# Mutating a nanobody against a Dielma fastidiosa acetyltransferase

The surface this nanobody covers is a patchwork of helix and loop, with nonpolar side chains, exposed backbone and scattered charges. It belongs to a GNAT family acetyltransferase from Dielma fastidiosa, and the sequence used may be a single domain of that protein. All structures and outcomes here are computed, and none has been checked by experiment.

Target sequence: MQRFKMNDEINFDEVVDLYKMAGWQEYCKNLENLRFSFNNSQVKLAVYQDHHCVGFLRALTDYTSIFLIQDLLVHPLYQNRGIGSQLLAKIDEMYPRIRQKQLLCDAVMELKKFYEKNGYVEVGSYNMCSYIKLK

Starting nanobody: QVQLQESGGGLVQAGGSLRLSCAASGILISDYVLAWYRQTPGKQRERIAIIASSGRADYVDSVKGRFTISRDDAKNTMYLQMNSLIPEDTAVYYCNLFFNEFPRLIQFWGRGTQVTVSS

The two are predicted to dock like this:
């Protein structure tokens, strides 16, 4: 049975396990930093099946102007079952009035199709660009 | 050059067992999530088992309880123990290594090994 959990309902260690299963173990090498990021994210949303976290979304927001999705993960064996879209749909239900929602992702066709299906468009469609500085 | 080489496939009678191996060269598997996929003709390749660097493993329902994925990082090799085989397990089996290195997914594939289960 699928269940949503939010914020303080989410067990951090179960999220770490999801990161590791999804191949994001580089972020898990410094668990103090990951926990700090987890605790300082205003929105955390997880999907559970059979007592296991199989989907997770973490976002930063000021609740009015910007909603920045930092992480959206689905357990590799649970992909293509609509979990990612359910997480995004829940975010839209909870925050229908935020002026802009945005994210960065790999430039691959599968992710392009996924985000476009969920109402996201590349910023170039608005005659805008995005700049990043990497450490 | 990174290479993944599968071995241990072949013909087996229903109810039998096989152990697949995937030896890696040119890369250390210790930092990767390891996976086995299978593909039958006319279908998409299916991920059936994964094992994280911590040693935790998960399986799709169709193989859970019958198949066991394992890793031996010291030998740079992963395994798939397949027990209680049924004709529906007939497929080409592929090993896969992956991890995310910001901002990209990095992965490597084996060439595949045929497993045929006869009734």

Residues are numbered sequentially along each chain, not by an antibody scheme. Each round mutates the parent sequence, the best design so far, and is compared with it.

## Round 1

D to T at position 58, in CDR2, ranks worse. The binder's D58 packs against target M21 and H75 and hydrogen bonds to H75, whereas the mutant has no reliable pose. Threonine is uncharged and branches close to the backbone, so it may be unable to reproduce that bond.

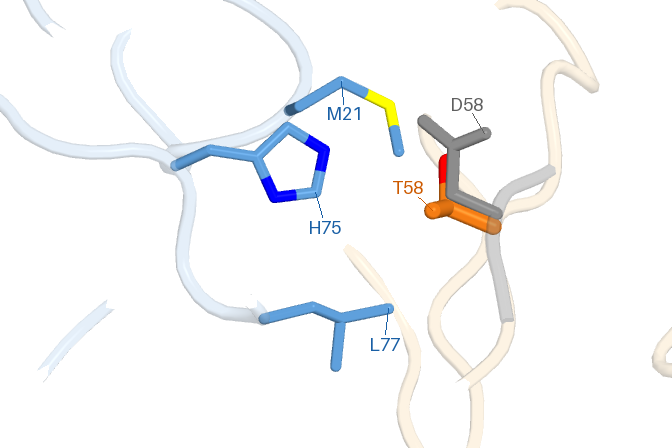
D to T at position 58 beside target M21, H75 and L77, with the old side chain gray, the new one orange and target residues blue. The close-ups each come from a single predicted structure, whose polar contacts are dashed; a bond that most other predictions lack is treated as absent in the text.

## Round 2

F to L at position 98, in CDR3, is predicted to be damaging. The binder's F98 lies against target A22 and G23, and with leucine the complex cannot be placed confidently. These small target residues leave the backbone exposed, a surface that a flat ring probably covers better than a branched chain.

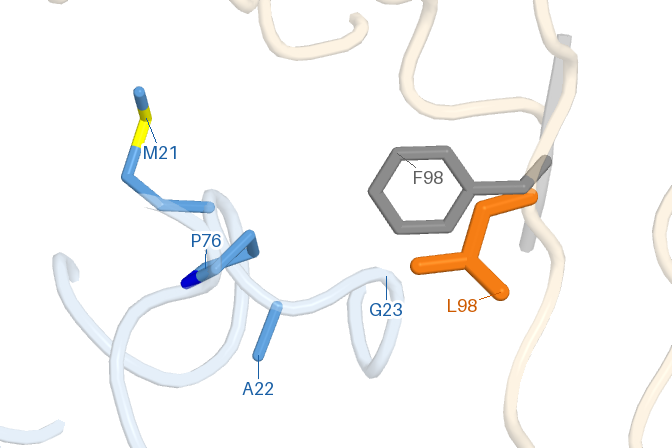
F to L at position 98, with target M21, A22, G23 and P76.

## Round 3

R to Y at position 104, in CDR3, is predicted to be tolerated, with essentially no change in rank. Both side chains only graze target D106, which suggests that the arginine's charge contributes little here. The backbone hydrogen bond from the binder's L105 to D106 disappears at no evident cost. With nothing gained, the parent sequence stays.

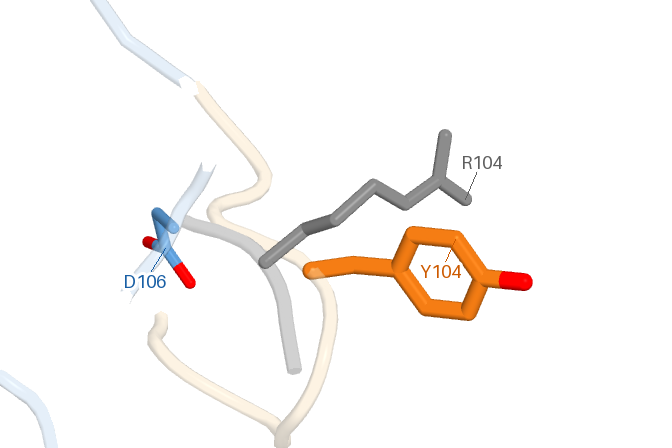
R to Y at position 104, with target D106.

## Round 4

Combining D to V at position 31, in CDR1, with F to L at position 98 comes out behind in the prediction. In the parent sequence, D31 makes a backbone hydrogen bond with target Q25 and F98 covers target A22 and G23. The double mutant gives no trustworthy pose. Leucine at 98 already ranks worse alone, so the valine's effect is unknown.

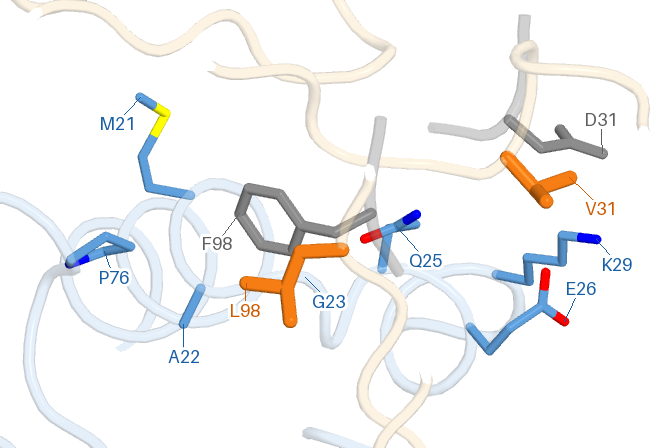
D to V at position 31 and F to L at position 98, with target residues including A22, G23 and Q25.

## Round 5

L to F at position 105, in CDR3, ranks about level and is not kept. The binder's backbone hydrogen bond to target D106 gives way to a glancing contact. Elsewhere, binder F102 leaves target L134, and binder E101 settles against target E26, bringing two negative charges together. These shifts do not explain why the rank holds.

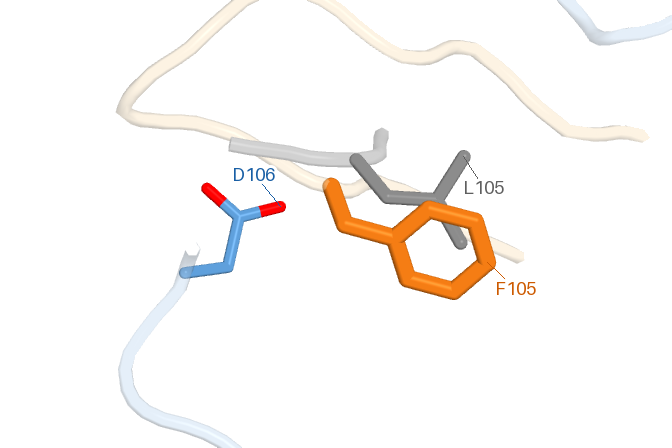
L to F at position 105, with target D106.

## Round 6

The prediction ranks D to V at position 31, paired with I to F at position 50, below the parent sequence. The binder's I50, in CDR2, packs on a nonpolar patch of target M21, P76 and L77, while D31 bonds through backbone to target Q25. No dependable pose emerges for the mutant. A ring could crowd that patch, but neither mutation is tested alone.

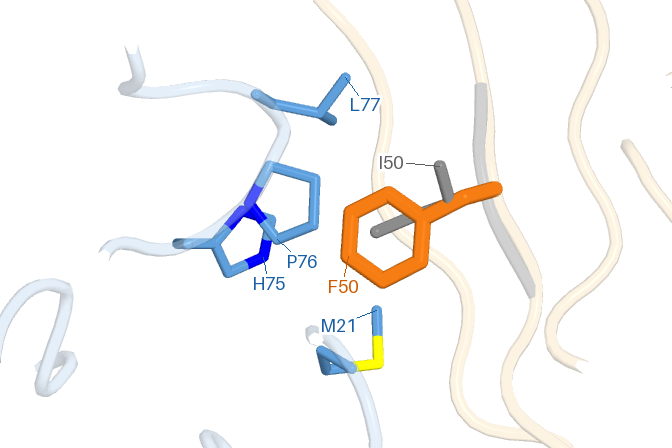
I to F at position 50, laid onto the earlier design's pose, with target M21, H75, P76 and L77.

## Round 7

F to L at position 102, in CDR3, ranks worse. The binder's F102 rests on target L134, and its replacement leaves the binding mode uncertain. Leucine is also hydrophobic, so the ring's size or shape seems to matter.

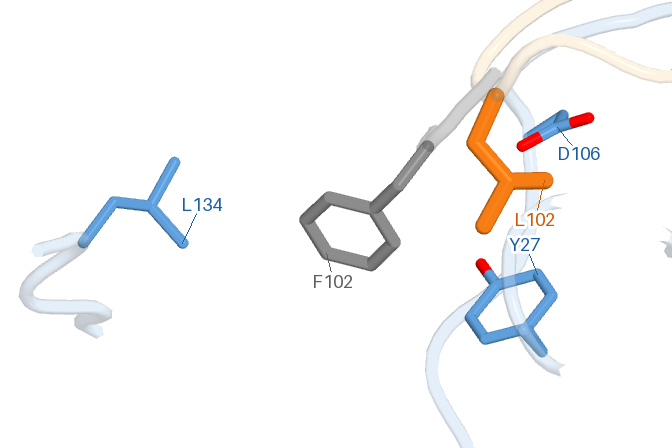
F to L at position 102, with target Y27, D106 and L134.

## Round 8

Together, V to L at position 33 and F to H at position 98 are predicted to be damaging. The binder's V33, in CDR1, just brushes target K20, M21 and G23, next to where F98 packs. The mutant yields no convincing pose. Histidine is more polar than phenylalanine and leucine is bulkier than valine, and either change could be responsible.

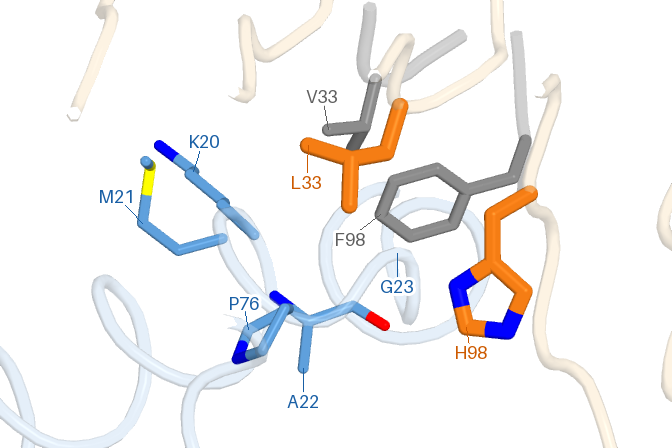
V to L at position 33 and F to H at position 98, with target K20, M21, A22, G23 and P76.

## Round 9

N to K at position 100, in CDR3, comes out ahead in the prediction and enters the parent sequence. Lysine retains the backbone-to-backbone hydrogen bond with target G23 and the packing on target W24. It gives up asparagine's packing on G23 and hydrogen bond to the target A22 backbone.

Further along the loop, binder P103 and R104 now pack on target D106, while F102 moves from target L134 to target L104. Lysine forms no salt bridge in this model, so the gain may come from the reseated loop.

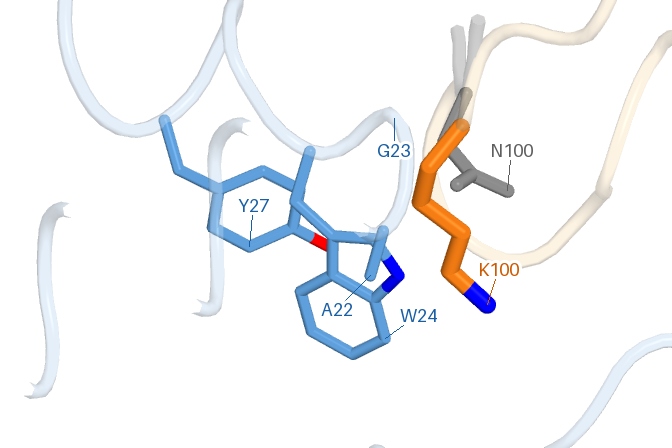
N to K at position 100, with target A22, G23, W24 and Y27.

## Round 10

F to I at position 102 ranks worse. Phenylalanine packs on target L104, whereas isoleucine lies against target E26 and Y27. Binder K100 gains a salt bridge with target D106, but binder P103 and R104 lose their packing there. As with leucine, a smaller aliphatic side chain appears to be a poor substitute for the ring, even with a new charge pair nearby.

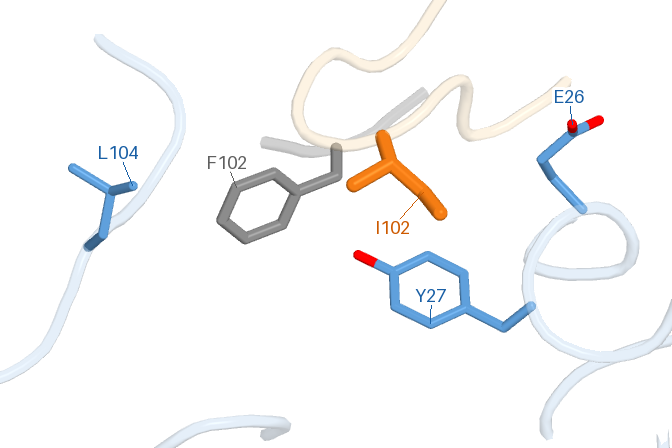
F to I at position 102, with target E26, Y27 and L104.

## Round 11

S to Y at position 53, in CDR2, comes out behind in the prediction. Serine, which hydrogen bonds to target Q25 in the starting design, scarcely reaches it in the current parent sequence. Tyrosine packs against Q25, so the contacts alone do not account for the decline. This polar spot may simply suit a small, neutral side chain.

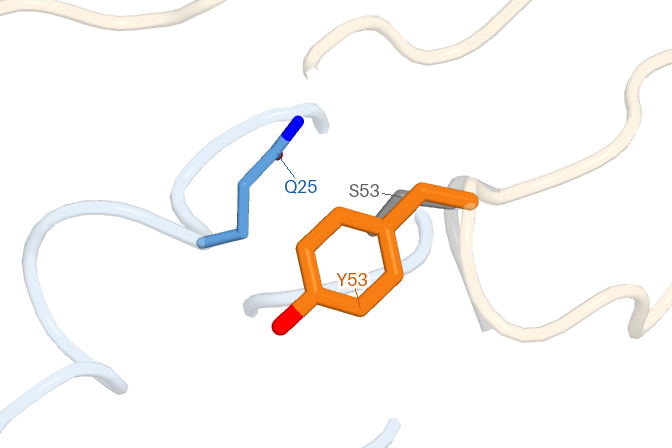
S to Y at position 53, with target Q25.

## Round 12

R to F at position 56, in CDR2, is predicted to be damaging. Both residues pack on target M21, but only arginine can form the salt bridge with target D17. Binder D58 also shifts from target M21 to L77, and binder P103 loses target D106. The missing charge pair is a plausible cause, though these other shifts may contribute.

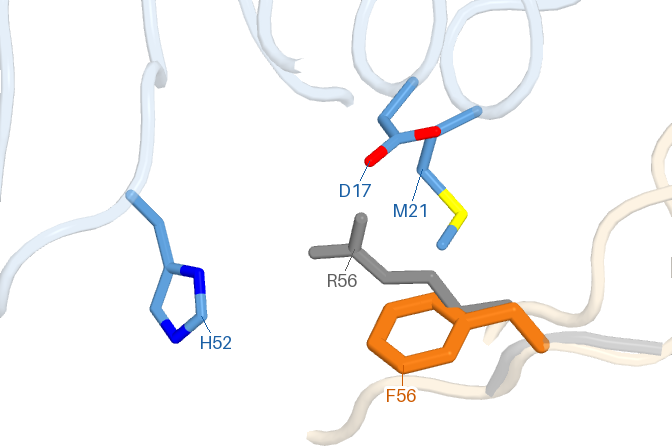
R to F at position 56, with target D17, M21 and H52.

## Round 13

S to D at position 53 plus F to M at position 102 ranks far worse. The parent sequence has S53 lightly touching target Q25 and F102 packed on target L104, while the mutant cannot be positioned with confidence. Losing the ring again fits the earlier results at 102, but the added negative charge may share the blame.

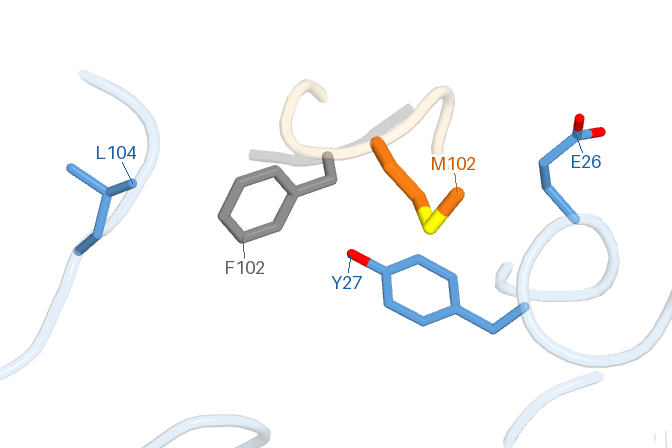
F to M at position 102, with target E26, Y27 and L104.

## Round 14

P to K at position 103, in CDR3, is predicted to be advantageous and is carried forward. Proline only packs on target D106. Lysine hydrogen bonds to the backbone of target Q70, packs along target L104 and C105, and makes a backbone-to-backbone hydrogen bond with D106. Binder F102 also picks up target I132 and L134.

Unlike proline, lysine has a backbone NH and a long side chain with a hydrogen bond donor at its tip. That reach and flexibility probably let the loop sit more closely.

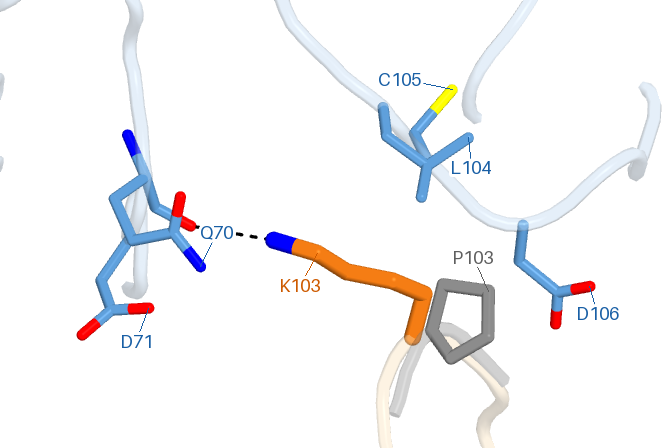
P to K at position 103, with target Q70, D71, L104, C105 and D106.

## Round 15

Y to V at position 32, in CDR1, with S to D at position 54, in CDR2, ranks better, and both are kept. Tyrosine only skims target Q25, and valine makes no lasting target contact. Serine hardly meets target K20, whereas aspartate forms a salt bridge with it, despite lying near the like charge of target D17.

Binder S53 regains its hydrogen bond to Q25. Meanwhile, binder D31 loses its backbone bond with Q25, D58 its packing on target M21, and K103 its backbone bond with target D106. The salt bridge is an appealing explanation, but the two mutations' effects cannot be separated.

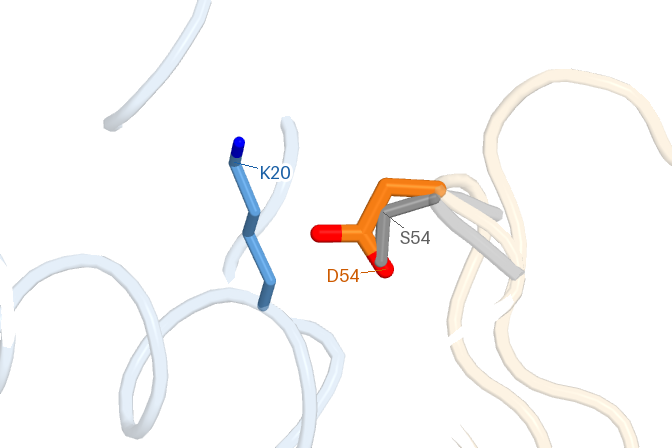
S to D at position 54, with target K20.

## The final design

The best design overall carries Y to V at position 32, S to D at 54, N to K at 100 and P to K at 103. It ranks far better than the start, with a confidently predicted interface.

Final sequence: QVQLQESGGGLVQAGGSLRLSCAASGILISDVVLAWYRQTPGKQRERIAIIASDGRADYVDSVKGRFTISRDDAKNTMYLQMNSLIPEDTAVYYCNLFFKEFKRLIQFWGRGTQVTVSS

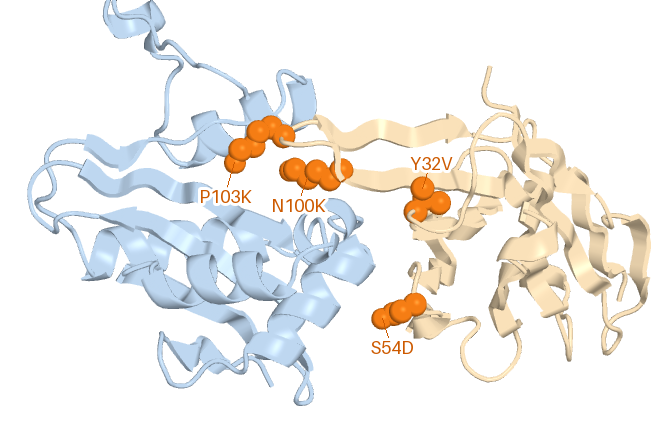
The whole final complex, with the target pale blue, the binder pale orange and side chains that differ from the start as orange spheres.

## What this target wants

The predictions favor a CDR3 with two phenylalanines and two lysines. Binder F98 covers target A22, G23 and P76, and F102 packs on target L104, I132 and L134. K100 lies on target W24 with its backbone bonded to G23, while K103 reaches the target Q70 backbone. Binder positions 104 and 105 each tolerate an aromatic replacement in the starting design.

In CDR2, the predictions favor keeping D58 for target H75, R56 near target D17 and M21, and a small polar S53 for target Q25. The final model lacks R56's salt bridge, so the need for that charge is uncertain. Binder I50 and framework R47 cover target P76 and L77. D54 opposite target K20 is supported only alongside V32.

The changes to avoid, by these predictions, are aliphatic replacements for the rings at 98 and 102, aromatic replacements at 53 and 56, and threonine at 58.